# Reading an antibody interface on accessory gene regulator A, one variant at a time

The target is accessory gene regulator A from Lactobacillus.

Target sequence (its residues carry no prefix below): MKYTVIICDDDLAQASILALKLGIAAMMQPDEVKLEIGTIAQNADKVLNYLHDHPLDGGIYFLDIELSDNQDDTNGVDLAEKIKQLDSRVQIVFVTAYNEYMELTYQRRIGSIDYINKNNPDLQQRLNETVRDAVDNLSKANFSKKMTLSYRLGRIIRNVNIYYISTTRAPHNA

Starting antibody (H: heavy chain, L: light chain, each numbered straight through): VH: EVKLVESGGGLVKPGGSLKLSCTASGITISKYYMSWVRQIPEKRLEWVASIFPTGRIVYPDSVKGRFTISRDNVRNILYLQMSSLRSEDTALYYCARRGKRDYWGQGTLVTVSS VL: DIVMTQAAFSNPVTLGTSASISCRSTKSLIDRDGVNELYWYLQKPGQSPQLLIYQASNRASGVPDRFSSSGSGTDFTLRISRVEAEDVGVYYCAQGLNYRETFGGGTKLEIK

Structure prediction before any mutation:
């Protein structure tokens, strides 16, 4: 099963380090799981242009929040909202030095699967876990009978399976 | 280009009130962690108020109850409402966007004296 | 409140040589993520403060690589290799734990 990864960070050195660490995280997956980097973008517009040209159904997005000055001052939380409009099975991971946006991701109902400080000394282990969670979510979403509630405990996101209640009705009464 | 311009400083008597403004261009202030920081000339810097993107607000004990940070997201202006002013509040007041790209204005001077 | 302590003056330095500025906090600055919440600022004469170093060891955007910082917990050092005339000013350390920022008193860098 092939999964597309998108990285957005205005610092190319940081983006390259993240790509290498994600390669390691991919090796921790079963052999049938393949991760492929679709793009490494230095700004939000490059991500959106990529999605326009290469629509995704379940991409895994690793986003910094404080991005370089772009034309419309779009930060990584704004980008995540826009990605959700383009990719219905989106897996959002924030990788950033700044914790002041964590509450905002909840307020804006991003539903990110993780929020990781990129200066955390345990970054590689955290990425291994997050990639596993993203792949698990995408594989389970193919059966649509499961509902997953993601919740955050400190900097750890846990998936809790609950029955899906928001968009599916019993087919009965037709 | 990002630009922060403070205004509204001036001379005020002890017990008085003053409202500072910070007009921002090149950034949308509601998207960022914004602070007011003050400085007695050539002396210590002191943080006095912050507002998170969510609108959550934090103050140090030295100004809590006397100062109020707020913002007008339509006009892109950050405010600091100061009341019950004391002589020790005399300082140059900076507006700052904090973070990876740290931007500070040039400051507006508040002088509290009888 | 966490108190940040710095000497008010550095030893005067000759242009092109290295300078070091020390900072100490009354409490460990390591946050729940294992990150040191220590920041360095430079205030040049007549200017507002500018960020040099964030989270103890990371240079802010546009800061030359001759600026570096080391330390962890309570003791931190800013080092400037090959000091230039434009480096004159006051260097502040600051802590940002729980967004309740406090600053040191500043260290004035002097050139011989």
């Amino acid at each position: 099963m092939k999964y597309t990864v998108i990285i957005c960070d205005d610092d190319l050195a940081q983006a390259s380090i993240l790509a290498l660490k994600l390669g390691i995280a991919a090796m921790m997956q079963p052999d049938e799981v393949k991760l492929e980097i679709g793009t490494i973008a230095q700004n939000a517009d490059k991500v959106l242009n990529y999605l326009h040209d290469h629509p995704l159904d379940g991409g895994i997005y690793f986003l910094d929040i404080e991005l370089s000055d772009n034309q419309d001052d779009t930060n990584g939380v704004d980008l995540a909202e826009k990605i959700k409009q383009l990719d219905s099975r989106v897996q959002i991971v924030f990788v950033t030095a700044y914790n002041e946006y964590m509450e905002l991701t909840y307020q804006r109902r991003i539903g990110s699967i993780d929020y990781i400080n990129k200066n955390n000394p345990d970054l590689q282990q955290r990425l291994n876990e997050t990639v596993r969670d993203a792949v698990d979510n995408l594989s389970k979403a193919n059966f649509s009978k499961k509902m997953t509630l993601s919740y955050r405990l400190g900097r750890i996101i846990r998936n809790v399976n609950i029955y899906y209640i928001s968009t599916t009705r019993a087919p009965h009464n037709a | 280009e990002v630009k922060l311009v403070e205004s509204g400083g001036g001379l005020v008597k002890p017990g008085g009130s003053l409202k500072l403004s910070c007009t921002a261009s090149g950034i949308t202030i509601s998207k960022y962690y914004m602070s007011w920081v003050r400085q007695i000339p050539e002396k210590r810097l002191e943080w006095v108020a912050s507002i998170f993107p969510t609108g959550r607000i934090v103050y140090p004990d030295s100004v809590k109850g006397r100062f109020t940070i707020s913002r007008d997201n339509v006009r892109n202006i950050l405010y600091l409402q100061m009341s019950s002013l004391r002589s020790e509040d005399t300082a140059l007041y900076y507006c700052a966007r904090r973070g990876k790209r740290d931007y500070w204005g040039q400051g507006t001077l508040v002088t509290v004296s009888s | 409140d966490i108190v940040m302590t710095q000497a008010a003056f550095s030893n005067p330095v000759t242009l092109g040589t290295s300078a070091s500025i020390s900072c100490r906090s009354t409490k460990s600055l390591i946050d729940r993520d294992g990150v040191n919440e220590l920041y360095w600022y430079l205030q040049k004469p007549g200017q507002s403060p500018q960020l040099l170093i964030y989270q103890a060891s990371n240079r802010a955007s546009g800061v030359p690589d001759r600026f570096s910082s080391s330390g962890s917990g309570t003791d931190f050092t800013l080092r400037i290799s090959r000091v230039e005339a434009e480096d004159v000013g006051v260097y502040y350390c600051a802590q940002g734990l729980n967004y309740r920022e406090t600053f040191g008193g500043g260290t004035k860098l002097e050139i011989k």

The structures are computed models, and every effect on binding described here comes from a computed interface score, not from an experiment.

## 1. H:Tyr32, H:Pro53 and L:Asp33

Q: What follows from phenylalanine in place of H:Tyr32 in CDR-H1, tyrosine in place of H:Pro53 in CDR-H2, and glutamine in place of L:Asp33 in CDR-L1?

A: This variant is predicted to bind far worse, so the starting design remains the best design so far. There, H:Tyr32 hydrogen-bonds to target Asp73 and lies against it, H:Pro53 rests on Tyr101, and L:Asp33 hydrogen-bonds to Asn99. With the three swaps, the model no longer settles on a reliable placement, so there are no new contacts to compare. The contacts cannot say which swap does the damage.

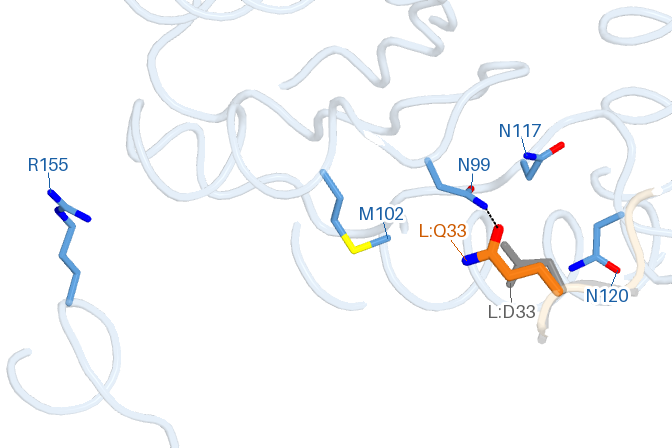
Close-up of glutamine in place of L:Asp33, with the old side chain gray, the new one orange, and target residues Asn99, Met102, Asn117, Asn120 and Arg155 blue. Each close-up shows one of several predicted models, with close polar atoms joined by dashes; some don't hold up in repeat predictions, and the text doesn't count them.

## 2. H:Tyr33 and L:Tyr54

Q: What changes with arginine in place of H:Tyr33 in CDR-H1 and aspartate in place of L:Tyr54, a framework residue beside CDR-L2?

A: The pair is predicted to strengthen binding, and it becomes the best design so far. H:Tyr33 packs against target Glu100, while H:Arg33 is modelled only loosely near it. L:Tyr54 has slight contact with Ala97, Tyr98 and Asn119; L:Asp54 hydrogen-bonds to Tyr98 and rests against it. L:Asn58 also gains a hydrogen bond to Asn119.

There are costs: H:Thr54 loses its hydrogen bond to Glu103, and L:Tyr99 loses those to Glu100. A likely reason for the net gain is that small, polar aspartate can bond to Tyr98, though the two swaps are not separated.

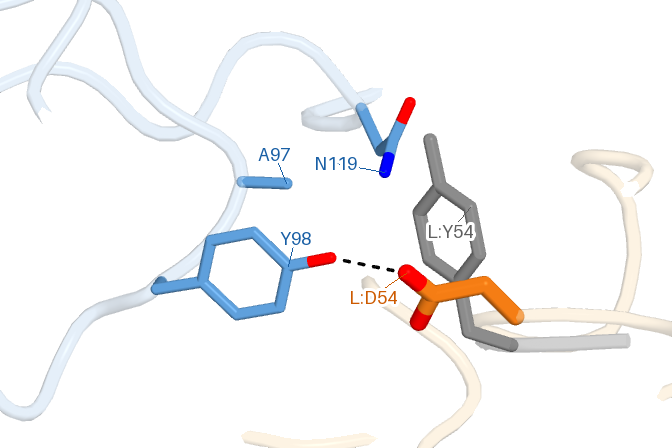
Close-up of aspartate in place of L:Tyr54, with target residues Ala97, Tyr98 and Asn119.

## 3. H:Tyr32, H:Thr54 and H:Lys100

Q: How does the design respond to leucine in place of H:Tyr32 in CDR-H1, tryptophan in place of H:Thr54 in CDR-H2, and leucine in place of H:Lys100 in CDR-H3?

A: By the score this variant is far inferior, and it is not carried forward. Again the model offers no dependable placement. What is at stake is clear from the old contacts: H:Tyr32 bonds to Asp73, H:Thr54 lies against Glu103, Leu104 and Gln107, and H:Lys100 forms salt bridges with Asp9, Asp10 and Asp64, despite sitting close to the like-charged Lys118. Uncharged leucine cannot form those salt bridges, which probably contributes, but the other two swaps may matter as well.

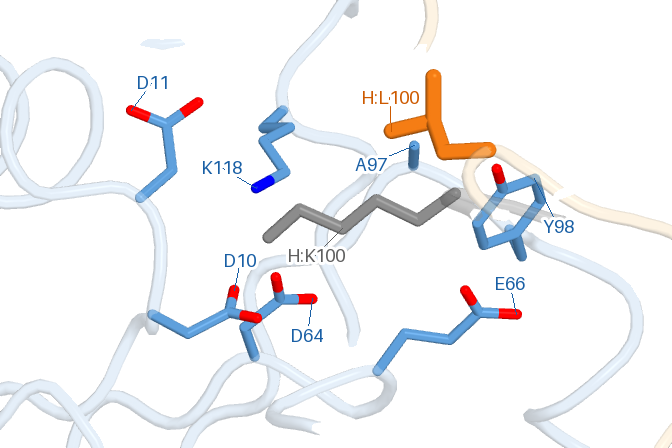
Close-up of leucine in place of H:Lys100, with target residues Asp10, Asp11, Asp64, Glu66, Ala97, Tyr98 and Lys118.

## 4. H:Gly99 and L:Tyr99

Q: What is the effect of asparagine in place of H:Gly99 in CDR-H3 together with isoleucine in place of L:Tyr99 in CDR-L3?

A: The variant is expected to be a weaker binder, so the best design so far stands. H:Gly99 has only slight contact with Glu66 and Tyr98. H:Asn99 does more, hydrogen-bonding to Glu66 and Glu100 and resting on Tyr98. L:Tyr99, however, lies against Glu100, and L:Ile99 has no lasting contact with the target.

Elsewhere, H:Arg101 gains packing on Ser68, while L:Asp33 loses a backbone hydrogen bond to Asn120 and L:Val35 loses packing on Asn117. The lost light-chain contacts may outweigh the new heavy-chain ones.

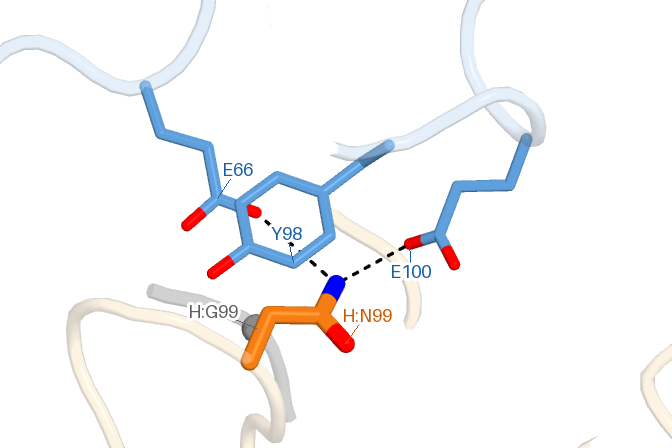
Close-up of asparagine in place of H:Gly99, with target residues Glu66, Tyr98 and Glu100.

## 5. H:Arg56, H:Gly99 and L:Asp54

Q: What if methionine in place of H:Arg56 in CDR-H2 is joined by leucine in place of H:Gly99 in CDR-H3 and asparagine in place of L:Asp54 beside CDR-L2?

A: This variant is less likely to bind, by the model, and is set aside. H:Arg56 makes a salt bridge with Glu103; H:Met56 makes no steady contact. L:Asp54 loses its hydrogen bond to Tyr98, leaving L:Asn54 with only slight contact. H:Leu99, by contrast, gains packing on Tyr98, Glu100 and Tyr101. One plausible cost is the missing positive charge opposite Glu103, since methionine is neutral, but the score belongs to all three swaps together.

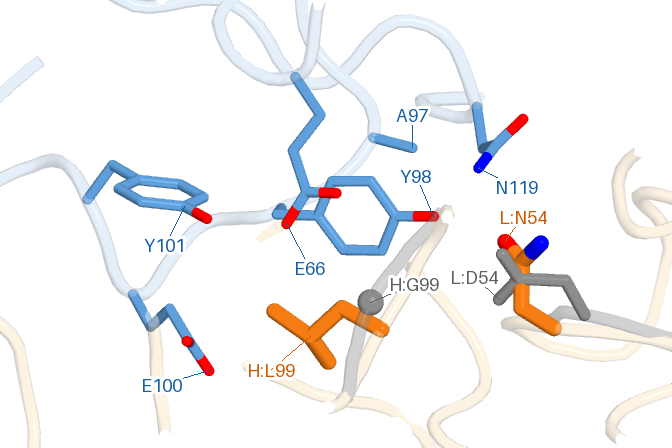
Close-up of leucine in place of H:Gly99 and asparagine in place of L:Asp54, with target residues Glu66, Ala97, Tyr98, Glu100, Tyr101 and Asn119.

## 6. L:Val35 and L:Asp54

Q: Does the light chain gain from phenylalanine in place of L:Val35 in CDR-L1 and tyrosine in place of L:Asp54 beside CDR-L2?

A: No: the pair is predicted to weaken binding greatly, and the best design so far is unchanged. Yet both new side chains touch the target. L:Phe35 spreads over Ala97, Tyr98, Asn99 and Asn117, where L:Val35 meets Asn117 and Asn119. L:Tyr54 lies against Ala97 and Tyr98 but lacks aspartate's hydrogen bond to Tyr98.

H:Pro53 also loses its contact with Tyr101, and L:Asp33 loses its contacts with Asn117 and Asn120. Perhaps the larger aromatic side chains disturb neighboring contacts; their own added contact does not translate into a better score.

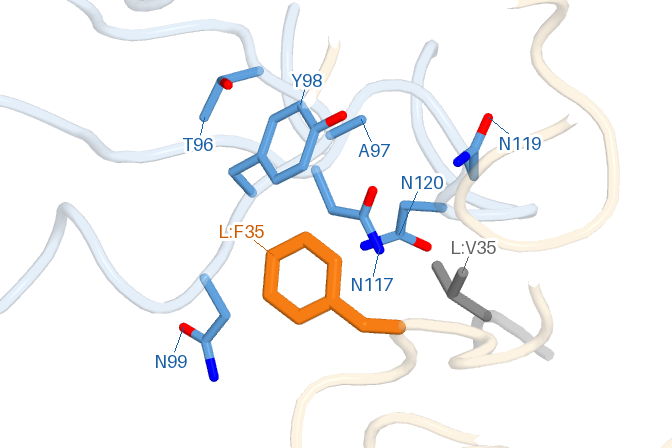
Close-up of phenylalanine in place of L:Val35, with target residues Thr96, Ala97, Tyr98, Asn99, Asn117, Asn119 and Asn120.

## 7. H:Thr54, L:Gly34 and L:Tyr99

Q: How does histidine in place of H:Thr54 in CDR-H2 fare alongside tyrosine in place of L:Gly34 in CDR-L1 and valine in place of L:Tyr99 in CDR-L3?

A: Far inferior by the score, this variant is dropped. H:His54 keeps contact with Glu103 and Leu104 and even hydrogen-bonds to Glu103, and L:Tyr34 finds packing on Pro121 where glycine has little. But L:Val99 loses the contact that L:Tyr99 makes with Glu100, and H:Arg56 loses its salt bridge with Glu103. Valine is smaller than tyrosine and not aromatic, which may explain the empty spot at Glu100, though not necessarily the whole large drop.

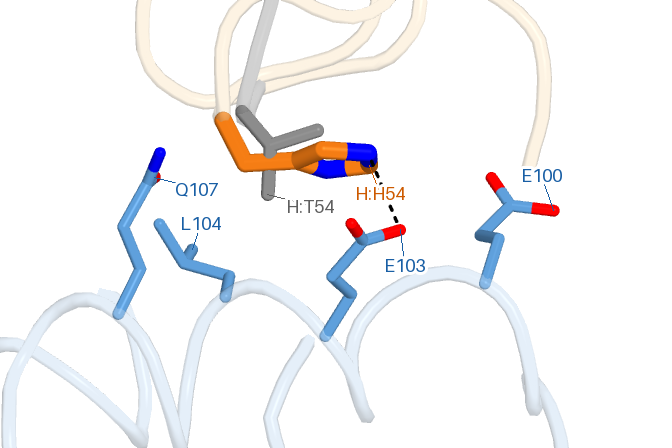
Close-up of histidine in place of H:Thr54, with target residues Glu100, Glu103, Leu104 and Gln107.

## 8. H:Ile27, H:Lys31 and H:Tyr32

Q: What happens when CDR-H1 takes asparagine in place of H:Ile27, tryptophan in place of H:Lys31, and threonine in place of H:Tyr32?

A: It is expected to be a much weaker binder, and the earlier design is kept. H:Lys31 makes a salt bridge with Asp78 and hydrogen-bonds to the backbone of Asp73. H:Trp31 instead packs against Glu66, Asn75 and Tyr101. H:Thr32 loses the contacts with Asp73, and position 27 has little contact either way.

H:Pro53 gains contact with Glu100 and H:Gly99 a backbone hydrogen bond to Tyr98, but L:Tyr99 loses its packing on Glu100. Losing lysine's positive charge near Asp78 is a probable part of the cost.

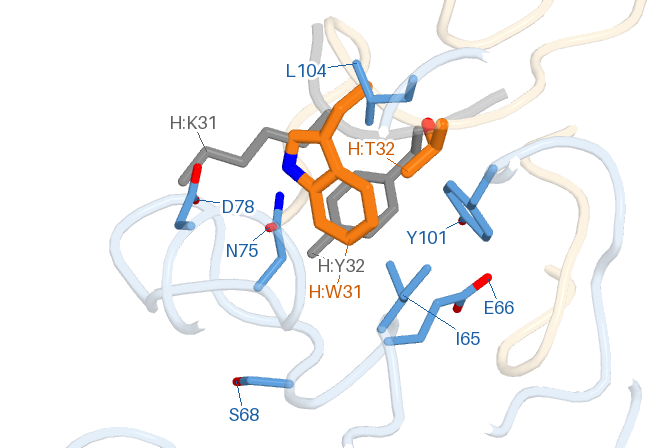
Close-up of tryptophan in place of H:Lys31 and threonine in place of H:Tyr32, with target residues Ile65, Glu66, Ser68, Asn75, Asp78, Tyr101 and Leu104.

## 9. H:Tyr32 and L:Asp31

Q: Can the design absorb glycine in place of H:Tyr32 in CDR-H1 and threonine in place of L:Asp31 in CDR-L1?

A: It is about as likely to bind as before, by the model, so the best design so far is not replaced. H:Gly32 gives up the hydrogen bond and packing at Asp73, keeping only slight contact with Tyr101. L:Asp31 has little contact with Asn99, and L:Thr31 has none.

H:Arg97 moves its salt bridge from Glu66 to Asp73, while H:Lys31 loses its bond to the Asp73 backbone and L:Asp33 its backbone bond to Asn120. Arginine's charge at Asp73 may make up for the missing tyrosine.

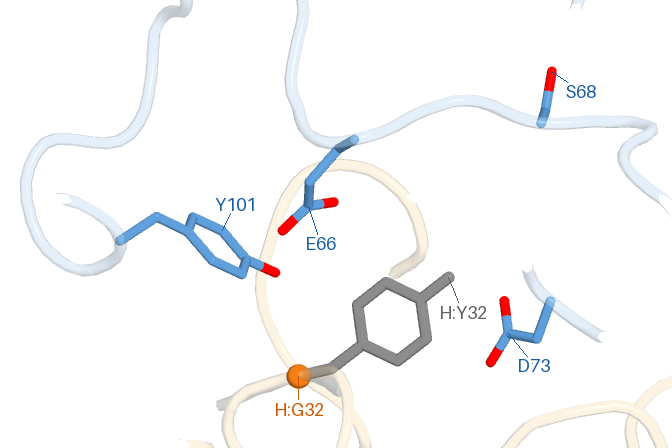
Close-up of glycine in place of H:Tyr32, with target residues Glu66, Ser68, Asp73 and Tyr101.

## 10. H:Tyr32 and H:Arg97

Q: What does leucine in place of H:Tyr32 in CDR-H1 do when paired with glycine in place of H:Arg97 in CDR-H3?

A: The pair is predicted to bind far worse and goes no further. The model gives no trustworthy arrangement of the new interface. Before the swaps, H:Tyr32 bonds to Asp73 and H:Arg97 makes a salt bridge with Glu66. Glycine has no charged side chain to replace that salt bridge, a likely contributor, but leucine's share remains unknown.

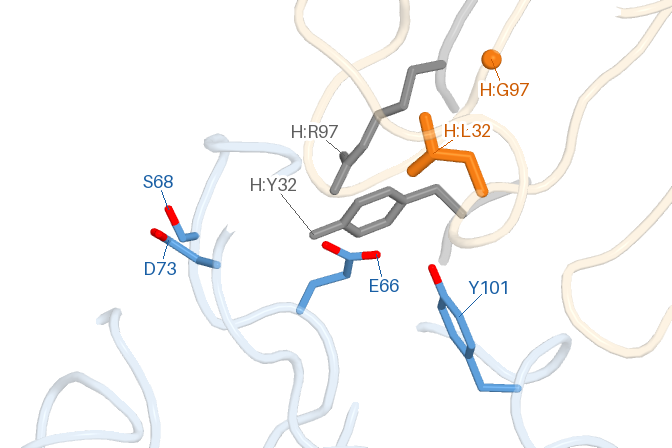
Close-up of leucine in place of H:Tyr32 and glycine in place of H:Arg97, with target residues Glu66, Ser68, Asp73 and Tyr101.

## 11. H:Tyr103 and L:Tyr99

Q: How much rides on two tyrosines, with phenylalanine in place of H:Tyr103 in CDR-H3 and isoleucine in place of L:Tyr99 in CDR-L3?

A: Binding is predicted to weaken, and neither swap is kept. H:Tyr103 hydrogen-bonds to Asp69, whereas H:Phe103 has no steady contact. L:Ile99 again leaves Glu100 uncovered. H:Arg56 also loses its salt bridge with Glu103, and L:Asp54 its packing on Tyr98. Phenylalanine lacks tyrosine's hydroxyl, which fits the lost bond to Asp69, but the two swaps share the result.

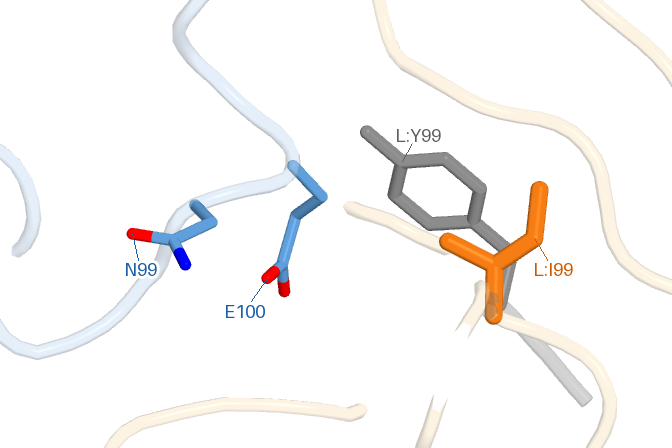
Close-up of isoleucine in place of L:Tyr99, with target residues Asn99 and Glu100.

## 12. H:Tyr32 and H:Asp102

Q: Where does proline in place of H:Tyr32 in CDR-H1 lead, combined with asparagine in place of H:Asp102 in CDR-H3?

A: This variant is superior by the score and becomes the best design so far. The direct contacts do not show why: H:Pro32 loses tyrosine's contacts with Asp73 and has only slight contact with Tyr101, and position 102 has no steady contact before or after.

Nearby, H:Arg101 trades its salt bridge with Asp10 for one with Asp73 and gains packing on Ser68. H:Lys100 loses a backbone hydrogen bond to Glu66, and L:Asp33 loses packing on Asn117. Removing a negative charge from a loop that faces acidic target residues may help.

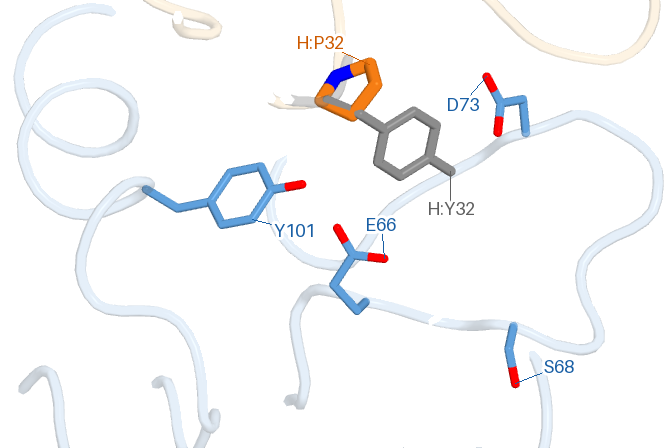
Close-up of proline in place of H:Tyr32, with target residues Glu66, Ser68, Asp73 and Tyr101.

## 13. H:Thr54, H:Ile57 and L:Glu37

Q: What is gained or lost with serine in place of H:Thr54 and threonine in place of H:Ile57, both in CDR-H2, plus tyrosine in place of L:Glu37 in CDR-L1?

A: The variant is expected to be a stronger binder, and all three swaps are carried forward in the new best design so far. H:Ser54 hydrogen-bonds to Glu103 and makes a backbone hydrogen bond to Gln107, though it gives up threonine's packing on Leu104 and Gln107. Position 57 has no steady contact either way.

L:Glu37 makes no steady contact, but L:Tyr37 hydrogen-bonds to Asn99 and Asn117. L:Tyr99 gains a bond to the Glu100 backbone, while L:Gln55 loses packing on Ala97. The new polar contacts plausibly account for the gain, without showing which swap matters most.

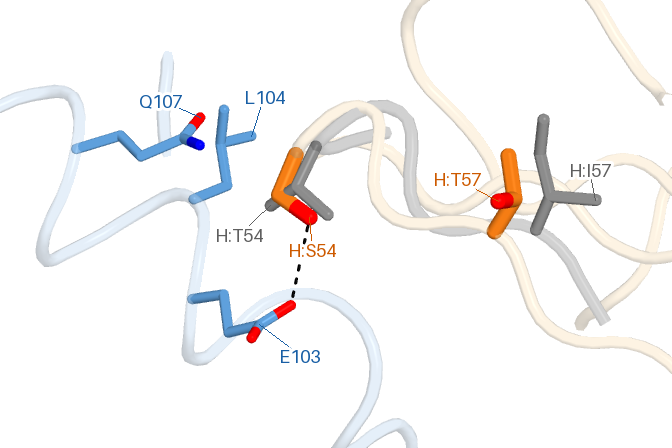
Close-up of serine in place of H:Thr54 and threonine in place of H:Ile57, with target residues Glu103, Leu104 and Gln107.

## 14. H:Arg101 and L:Ser57

Q: Is anything altered by threonine in place of H:Arg101 in CDR-H3 and asparagine in place of L:Ser57 in CDR-L2?

A: Predicted binding is essentially unchanged, so the swaps are not adopted. H:Arg101 packs on Ser68, while H:Thr101 has only slight contact with Glu66. L:Ser57 has little contact with Asn119, and L:Asn57 has none. H:Lys31 loses a bond to the Asp72 backbone, L:Asp54 its packing on Tyr98, and L:Asn58 its bond to Asn119. The contacts suggest a loss that the score does not show, and they do not explain why.

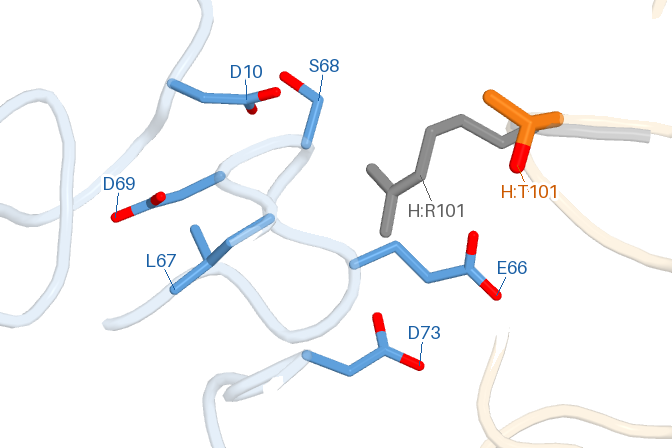
Close-up of threonine in place of H:Arg101, with target residues Asp10, Glu66, Leu67, Ser68, Asp69 and Asp73.

## 15. H:Gly99 and L:Asp54

Q: What becomes of the design with leucine in place of H:Gly99 in CDR-H3 and tyrosine in place of L:Asp54 beside CDR-L2?

A: It is much less likely to bind, by the model, and the best design so far stays. H:Leu99 packs against Glu66, Tyr98, Glu100 and Tyr101, far more contact than glycine makes. L:Tyr54, however, loses aspartate's hydrogen bond to Tyr98 and keeps only slight contact there. L:Asp33, L:Val35 and L:Asn58 lose contacts with Asn120, Asn117 and Asn119 respectively. Leucine's bulk may come at the expense of this polar network, though the tyrosine could be equally responsible.

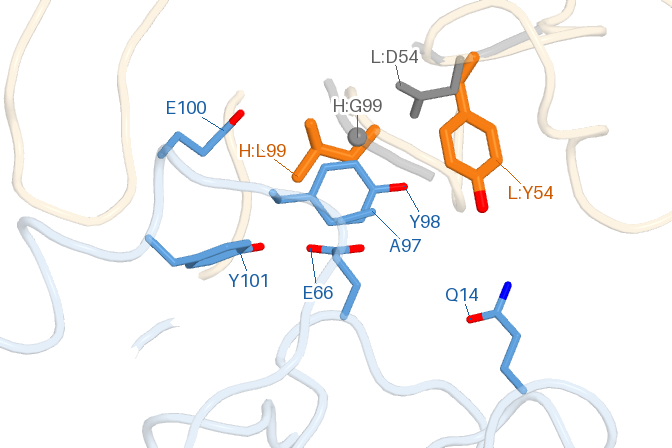
Close-up of leucine in place of H:Gly99 and tyrosine in place of L:Asp54, with target residues Gln14, Glu66, Ala97, Tyr98, Glu100 and Tyr101.

## The overall best design

The overall best is the variant from section 13, which also carries the swaps kept from sections 2 and 12. It is expected to be a far stronger binder than the starting design. In its final model, H:Arg33 makes a salt bridge with target Glu100.

Final antibody: VH: EVKLVESGGGLVKPGGSLKLSCTASGITISKPRMSWVRQIPEKRLEWVASIFPSGRTVYPDSVKGRFTISRDNVRNILYLQMSSLRSEDTALYYCARRGKRNYWGQGTLVTVSS VL: DIVMTQAAFSNPVTLGTSASISCRSTKSLIDRDGVNYLYWYLQKPGQSPQLLIDQASNRASGVPDRFSSSGSGTDFTLRISRVEAEDVGVYYCAQGLNYRETFGGGTKLEIK

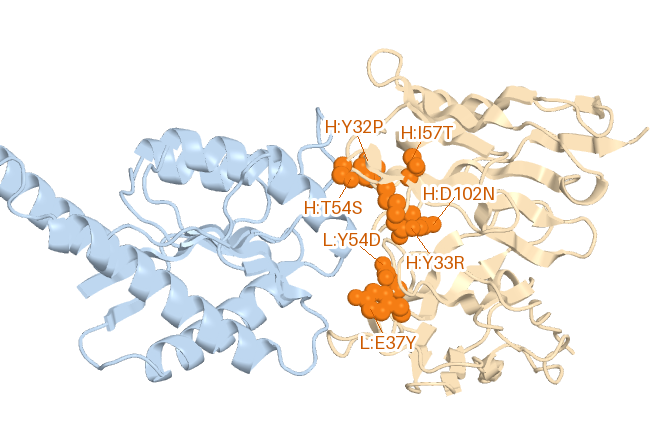
The whole final complex, with the target pale blue, the binder pale orange, and the side chains that differ from the start shown as orange spheres.

## What this target wants from a binder

The predictions favor positive charge on the heavy chain, facing the target's acidic residues. H:Lys31 meets Asp78, H:Arg33 meets Glu100, H:Arg56 meets Glu103, H:Arg97 meets Glu66, and H:Lys100 meets Asp10. Variants that remove the charge at 31, 56, 97 or 100 all score worse, though always with other swaps present. H:Arg101 looks more dispensable, since threonine there leaves the score unchanged in its pair.

The light chain appears to need polar side chains for Tyr98 and the nearby asparagines: aspartate at L:54, tyrosine at L:37, and the existing L:Asp33, L:Gln55 and L:Asn58. Tyrosine at L:99 covers Glu100, and every variant with isoleucine or valine there scores worse.

At H:54, small serine is in a favored combination, while tryptophan and histidine appear in poor ones. H:32 need not be tyrosine: proline is in an improved variant and glycine in a neutral one, whereas leucine, phenylalanine and threonine occur only in much poorer combinations.

The predictions advise caution with bulk at H:Gly99 and L:Val35, and with tyrosine or asparagine at L:54. Extra contact alone is a poor guide: several variants gain packing and still score worse. Because every variant combines swaps, these remain leads to be tested singly.